Biochemist: The target is a bacterial carrier domain-containing protein: MIFEKLLTVFREVFLDEDLQIDGSTTAQDIPGWDSFVHVTLMVKVEETFGVQFDDDEIGGLADVGELQQLIAGKLG

The starting nanobody, numbered sequentially along its chain, is: QVQLQESGGGLVQAGGSLRLSCAASGRTIDDYTVAWFRQTPGKEREFVAAINLSDGRTLYADSVKGRLTISRGNAKNTVSLQMNVLKPDDTAVYYCAAGSPESRRYLDYWGQGTQVTVSS

In silico complex, binder last:
């Protein structure tokens, strides 16, 4: 459930309905994942899951897997 | 490195307007992402708006859409947040933050904040 919604968010943000991601995907793996897109992605995730990230959480994630764990933690 | 200083806060009546400014020193931020956040005591920080200064893309939180406008400021190395139709719920300390395109932390630099108080 979390991953499927997250995949939808990524595809919308990167405007690519065929985008593939997994828990090891990083910003280097997706062209166009710059600072602005990162902020956009985090805000869209907040809206989609009804969660709220603080500045440290927005500013630093290593990969999609960390984002999934952060979301799961916020929902639990 | 980069220091950010917010200004333009103050007390305003509901329905009023304020213009906040974020001034950067140390380095030019012509291609940085700059964002505004706000925080009320006892609550987590909330995203407000962001701009990519290299190409002008903007993003707004749903709670402020249509009322707030982020733009490059008139003075060199500044970003503005125009705030219209202010509501008591907009009362908060407003922070600007900035990150270079190549930053691993995406938003490395943060200002000290400016208080906005909207009276009912």
């Amino acid at each position: 459930m979390i991953f499927e919604k997250l995949l939808t968010v990524f595809r919308e943000v990167f405007l690519d309905e065929d985008l593939q991601i997994d828990g090891s995907t990083t910003a280097q793996d997706i062209p166009g994942w710059d600072s602005f897109v990162h902020v956009t992605l985090m805000v869209k995730v907040e809206e989609t899951f009804g969660v709220q990230f603080d500045d440290d959480e927005i500013g630093g994630l290593a990969d999609v897997g960390e984002l999934q764990q952060l979301i799961a933690g916020k929902l639990g | 490195q980069v220091q950010l200083q917010e200004s333009g806060g103050g007390l305003v009546q509901a329905g009023g307007s304020l213009r906040l400014s974020c001034a950067a020193s140390g380095r030019t931020i012509d291609d940085y992402t700059v964002a505004w956040f706000r925080q009320t005591p006892g609550k987590e920080r909330e995203f407000v708006a962001a701009i990519n200064l290299s190409d002008g893309r903007t993003l707004y939180a749903d709670s402020v859409k249509g009322r707030l406008t982020i733009s490059r400021g008139n003075a060199k190395n500044t970003v503005s947040l125009q705030m219209n139709v202010l509501k008591p719920d907009d009362t908060a300390v407003y922070y600007c933050a900035a990150g270079s395109p190549e930053s691993r932390r995406y938003l490395d630099y943060w200002g000290q904040g400016t208080q906005v108080t909207v009276s009912s």

Structural biologist: Every structure and outcome here reflects how a prediction model sees the interface, not a laboratory measurement.

Biochemist: The first trial makes T33A, N52Y and R57N in the nanobody. These would impair recognition of the target. True?

Structural biologist: True, predicted recognition is greatly impaired. Originally, T33 in CDR1 and N52 and R57 in CDR2 surround the target's F36. T33 also hydrogen-bonds to its backbone, and R57 forms a salt bridge with target D34. The variant has no reliable pose, perhaps because both polar anchors are gone.

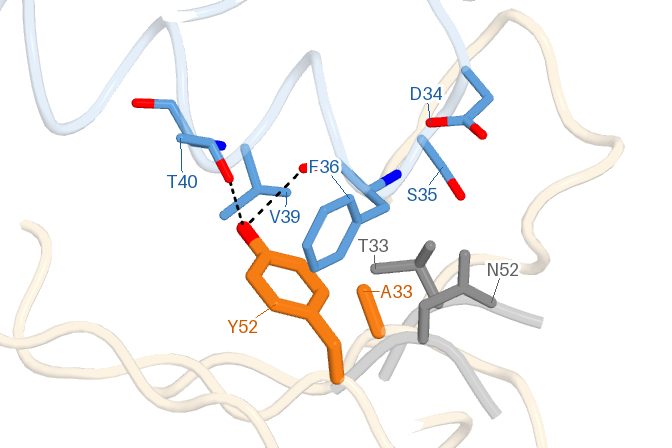
N52Y and T33A near target S35 and F36, with old side chains gray, new ones orange and target residues blue. Here and below, any dashes link polar atoms that lie close in one sampled model; the discussion ignores those that don't recur across predictions.

Biochemist: Compared with the reference, still the starting design, do P101N, R104T and Y106R in CDR3 improve binding?

Structural biologist: No, predicted binding is on a par. Y106 rests on target H38 and G59, while arginine keeps only G59. Positions 101 and 104 make little contact either way. The reference stays.

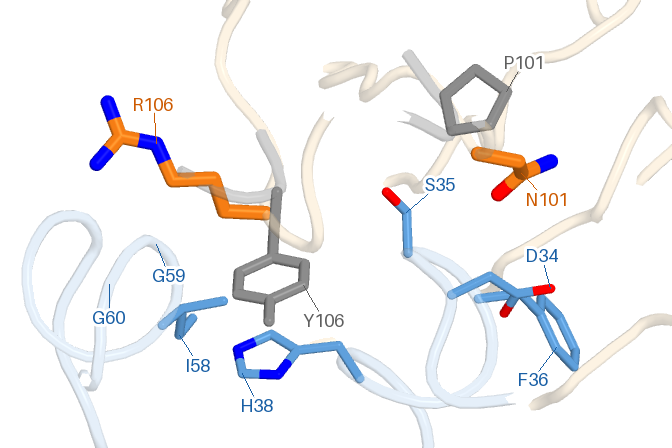
Y106R and P101N near target S35, H38 and G59.

Biochemist: Hypothetically, would R57L with L107V make binding worse or better?

Structural biologist: Worse, in the prediction, and the pose becomes uncertain. Leucine cannot reproduce R57's charge pairing with target D34, and valine shortens a CDR3 side chain that lies against target V39. Either could be responsible.

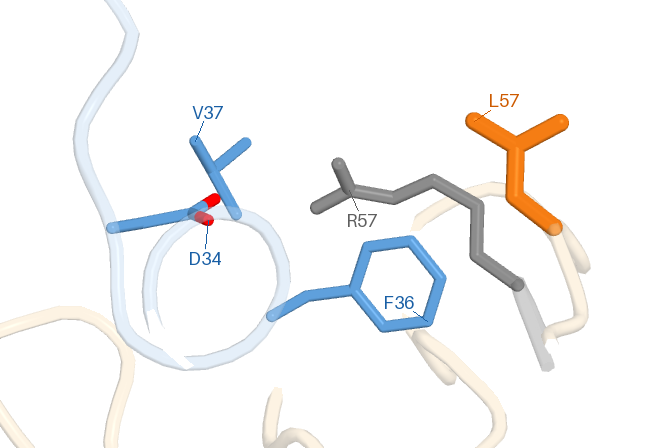
R57L beside target D34 and F36.

Biochemist: Are L59R and P101F favourable or unfavourable?

Structural biologist: Neither; they look neutral in the model. L59 in CDR2 covers target F36, T40 and V43, and arginine keeps the first two. F101 reaches target A27 and makes a backbone hydrogen bond to S35, while binder Y106 gains one with target G59. Gains and losses may cancel, and the reference stays.

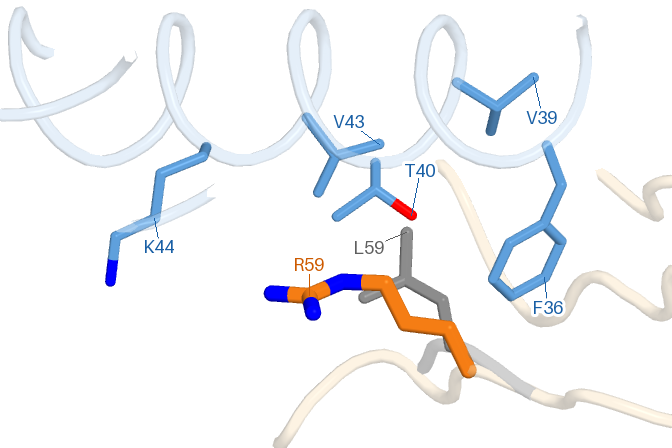
L59R near target F36, T40 and V43.

Biochemist: I51N with R104G would impair recognition. True?

Structural biologist: Not true; predicted recognition improves, and this becomes the reference. Position 51 in CDR2 only grazes target F36 with either residue. Position 104 trades a faint contact with target G59 for faint ones with A27, Q28 and W33. Glycine may let CDR3 settle differently, but the contacts don't explain the gain.

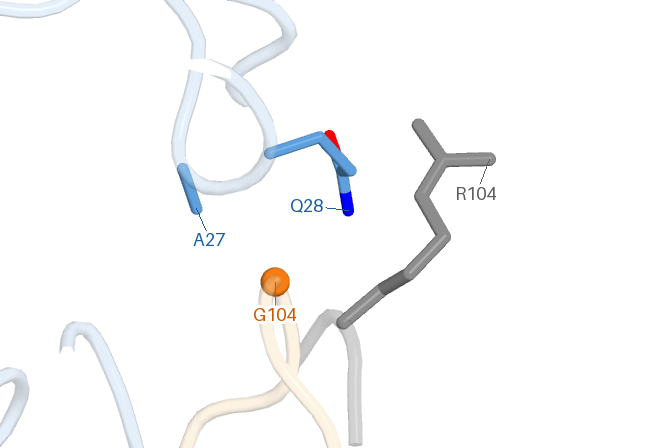
R104G near target A27 and Q28, with the old binder laid onto the new pose.

Biochemist: Against that reference, does binding improve with A50D and R57K?

Structural biologist: No, predicted binding declines sharply, leaving no trustworthy pose. A50 in CDR2 sits against target F36, where a carboxylate would probably be costly to bury. Lysine keeps R57's charge for target D34 but lacks the flat guanidinium group that suits an aromatic neighbour.

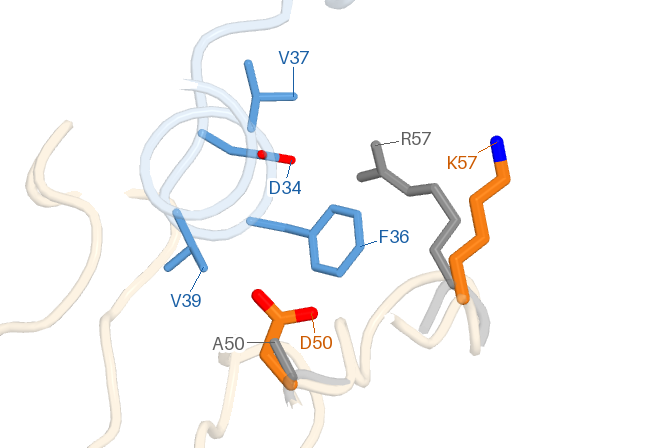
R57K and A50D near target D34 and F36, with the variant laid onto the earlier pose.

Biochemist: Would N51K, N52E and G99R make it worse or better?

Structural biologist: Much better, by the prediction, and all three are carried forward. G99 in CDR3 hardly reaches target S35, whereas arginine hydrogen-bonds to it and lies along H38 and V39. Positions 51 and 52 keep their respective light and close contacts with target F36.

The pose also shifts. Binder R105 gains a salt bridge with target D56 and contact with D55, and T33 packs against V39 instead of S35. Framework R45 loses a salt bridge with target D55, and F47 leaves V39. Filling the space at 99 plausibly drives this, though it isn't isolated.

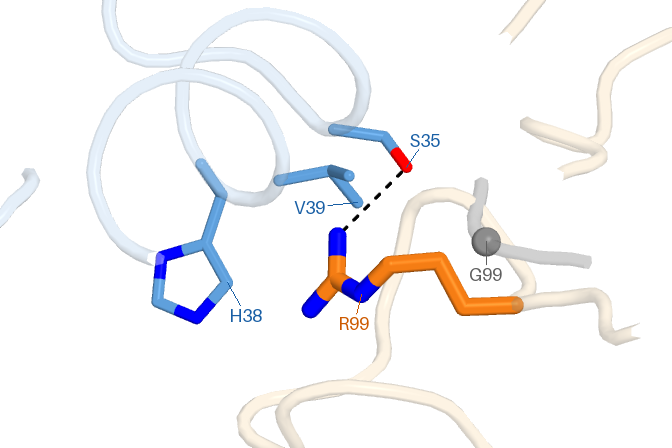
G99R beside target S35, H38 and V39.

Biochemist: Are A50R, R57M and T58F, all in CDR2, favourable or unfavourable?

Structural biologist: Strongly unfavourable in the model, which cannot place the binder with confidence. A50 and T58 only skim target F36, so much larger residues may crowd it. Methionine also removes the charge that R57 offers target D34.

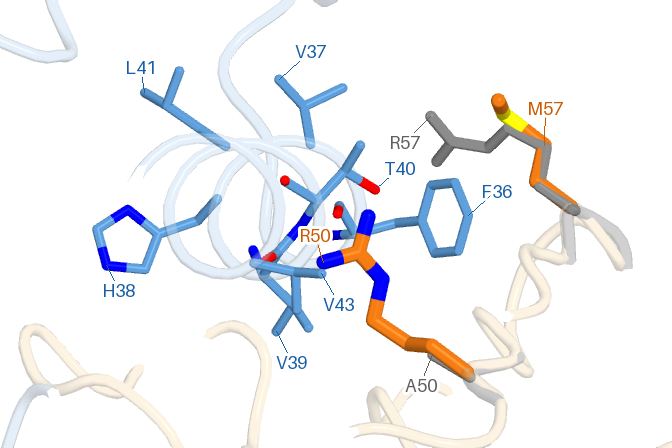
A50R and R57M near target F36 and V39, with the variant laid onto the earlier pose.

Biochemist: R99K, L107M and D108E in CDR3 would impair recognition. True?

Structural biologist: Not true; recognition is predicted to improve, giving a new reference. Lysine keeps the hydrogen bond to target S35 but sheds arginine's packing. Position 107 retains its backbone hydrogen bond to target D55, and 108 has no lasting contact either way. A backbone bond to target H38 passes from binder R105 to G104. The loop may fit more comfortably, but the contacts give no clear cause.

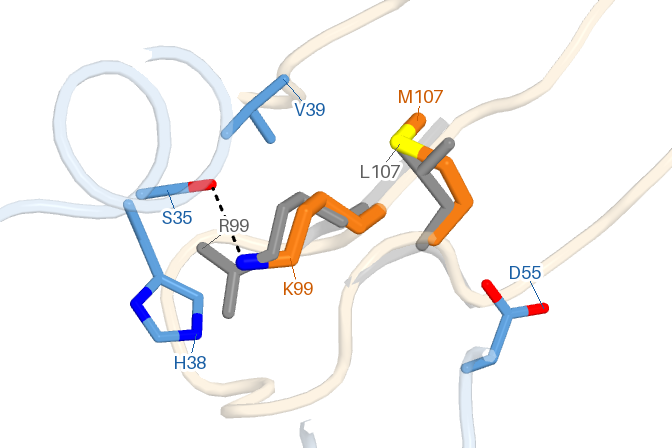
R99K and L107M near target S35, H38 and D55.

Biochemist: Relative to that design, do K51I, K99G and Y106F improve binding?

Structural biologist: No, predicted binding falls steeply. In the reference, Y106 nestles among target M42, V43, E46, F53, D55 and I58, hydrogen-bonding to E46. Here F106 lies by H38, I58 and G59 instead. Glycine loses K99's bond to target S35, and the hydrogen bonds from binder T33 to S35 and G104 to H38 also go. Position 51 stays marginal. Emptying 99 may unseat the loop.

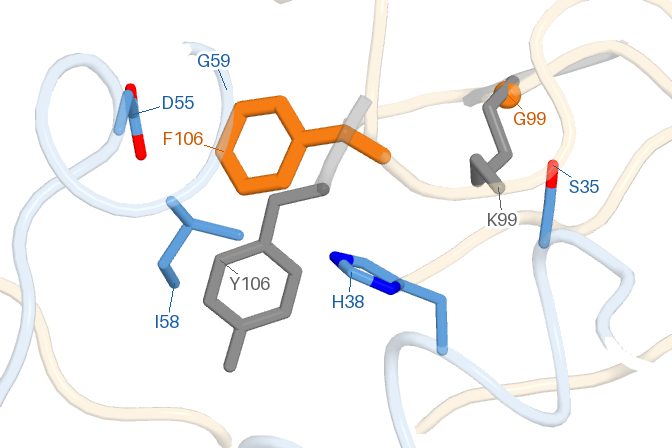
Y106F and K99G near target S35, H38 and I58, with the old binder laid onto the new pose.

Biochemist: Hypothetically, would E52Y, K99D and Y106F be worse or better?

Structural biologist: Far worse, as modelled. Y52 still meets target F36, but the short, acidic D99 loses the bond to S35. F106 contacts only target V39, M42 and I58, and binder M107 and W110 both lose hydrogen bonds to D55. Again, losing lysine accompanies a looser CDR3.

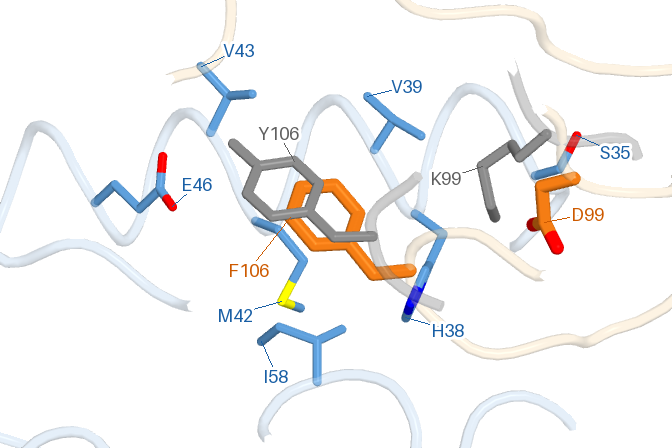
Y106F and K99D near target S35, M42 and I58.

Biochemist: Are T33N, L59D and R105N favourable or unfavourable?

Structural biologist: Very unfavourable in the prediction, with no dependable pose. T33 hydrogen-bonds to target S35 and touches F36 and V39, a dual role suited to its hydroxyl and methyl. L59D puts charge on the largely nonpolar F36, T40 and V43 patch, and R105N removes salt bridges to target D55 and D56. Any could hurt.

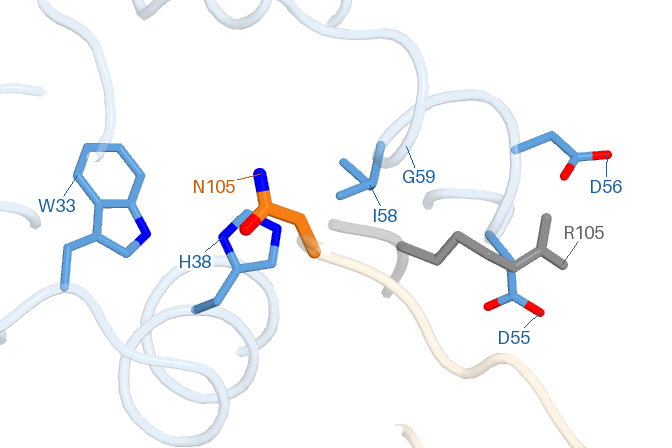
R105N near target D55 and D56, with the variant laid onto the earlier pose.

Biochemist: P101S with Y106F would impair recognition. True?

Structural biologist: Not true; predicted recognition stays steady, and the reference is kept. Position 101 only brushes target S35 either way. F106 loses the hydrogen bond to target E46 and contact with F53, but stays in the pocket, and both it and M107 pick up target V39. The hydroxyl thus seems dispensable, which points to the companion mutations in the earlier Y106F trials.

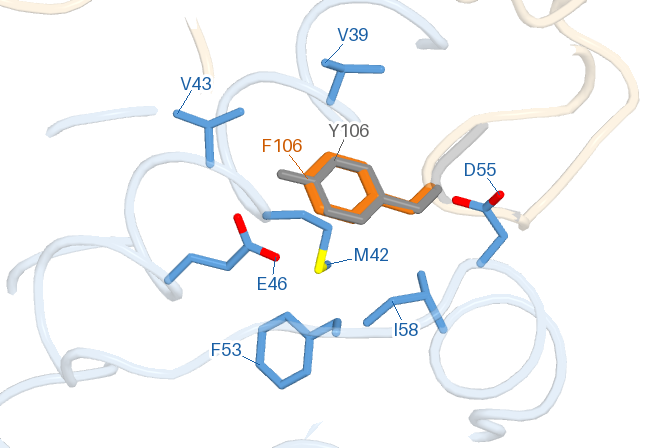
Y106F among target M42, V43, E46 and I58.

Biochemist: Compared with the reference, is binding improved by T33S and E52W?

Structural biologist: No, predicted binding drops heavily, and no convincing pose emerges. Serine keeps a hydroxyl for target S35 but lacks T33's methyl for packing near F36 and V39. Tryptophan may be too bulky for E52's place beside F36.

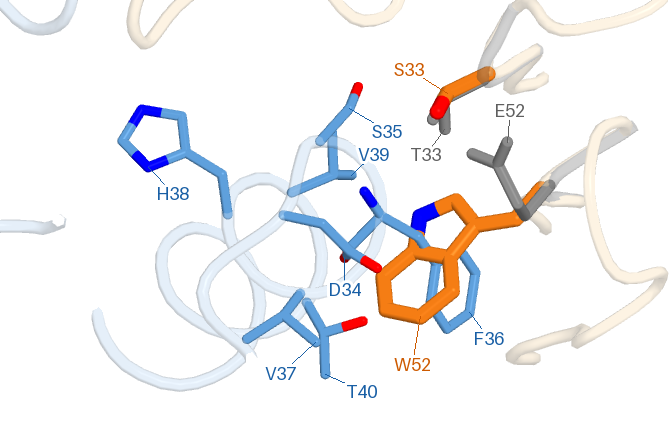
T33S and E52W near target S35, F36 and V39, with the variant laid onto the earlier pose.

Biochemist: Would E52T, R57V and T58P be worse or better?

Structural biologist: Much worse, according to the model, with the placement unresolved. Short, branched residues replace two long ones against target F36, the salt bridge to D34 becomes impossible, and proline may distort the strand at 58.

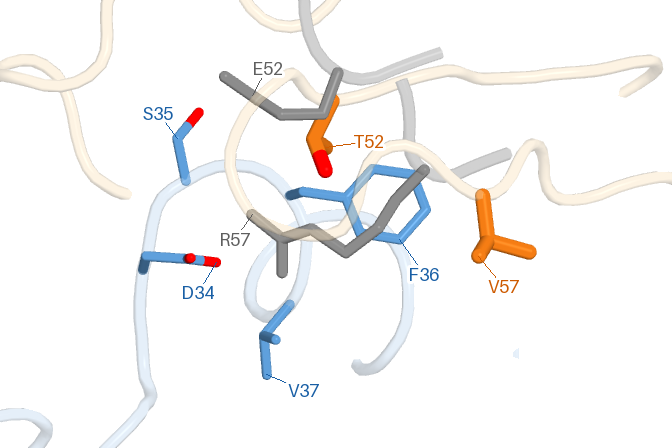
R57V and E52T near target D34 and F36, with the variant laid onto the earlier pose.

Biochemist: Are D30S, E52S and Y106F favourable or unfavourable?

Structural biologist: Predicted to be unfavourable. F106 sits as it does alongside P101S, and position 30 in CDR1 makes no persistent contact. S52 still touches target F36, but binder L59 loses that ring and K99 loses its bond to S35. The smaller residue at 52 may support this region less well, although D30S cannot be excluded.

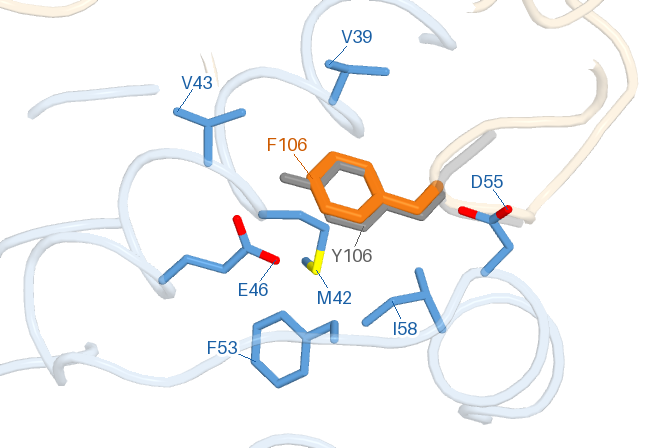
Y106F near target V39, M42, E46 and I58.

Biochemist: K99G, Y106F and M107L would impair recognition. True?

Structural biologist: True, predicted recognition is severely impaired, and the pose shifts. F106 leaves its pocket for target W33, D34, S35, H38 and G59. L107 rests on target V39, without the backbone bond to D55. Hydrogen bonds to target S35 from 99 and T33 vanish, as does G104's to H38. Several contacts resemble the starting design's, suggesting that a long residue at 99 helps hold the newer pose.

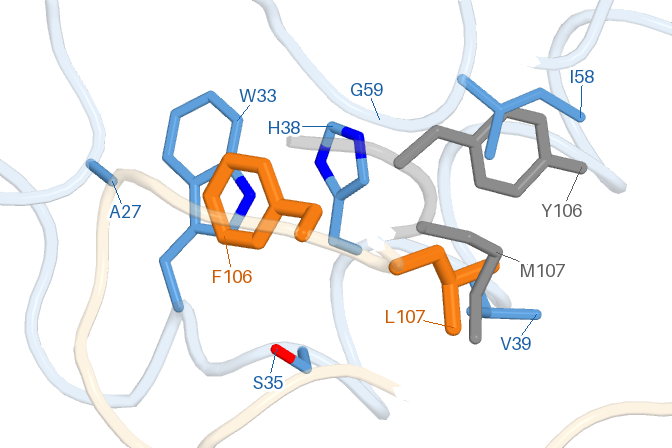
Y106F and M107L near target W33, H38 and V39, with the old binder laid onto the new pose.

Biochemist: Which design is best overall?

Structural biologist: The one from the R99K, L107M and D108E trial: QVQLQESGGGLVQAGGSLRLSCAASGRTIDDYTVAWFRQTPGKEREFVAAKELSDGRTLYADSVKGRLTISRGNAKNTVSLQMNVLKPDDTAVYYCAAKSPESGRYMEYWGQGTQVTVSS

Relative to the start it carries I51K, N52E, G99K, R104G, L107M and D108E. Its predicted binding is far better, with a confidently modelled interface.

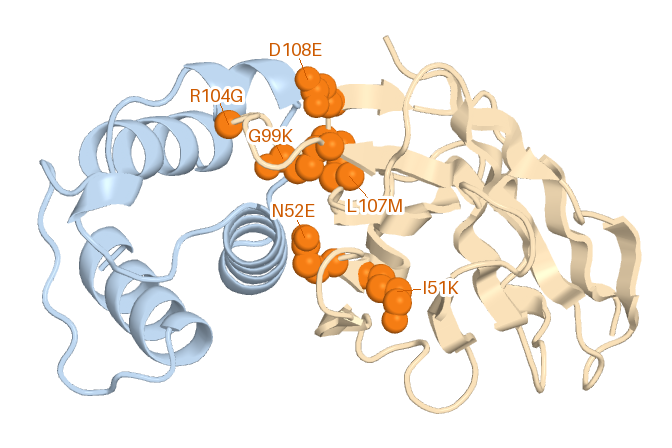
The final complex, target pale blue and binder pale orange, with side chains that differ from the start as orange spheres.

Biochemist: What does this target want from a binder?

Structural biologist: The predictions favour enclosing the target's helical F36 with binder T33, E52, R57 and L59, with arginine also pairing with target D34. In CDR3 they favour a long, basic residue at 99 to bond with target S35, an aromatic ring at 106 in the pocket around M42, V43 and I58, and R105 facing the acidic D55 and D56. The backbone at 104 bonds to target H38, while the 107 backbone and framework W110 bond to D55. Position 101 appears tolerant.

They disfavour replacing T33 or R57, charge at 50, bulky aromatics at 52, and glycine or aspartate at 99. Those mutations all come in combinations, so their individual costs remain inferences.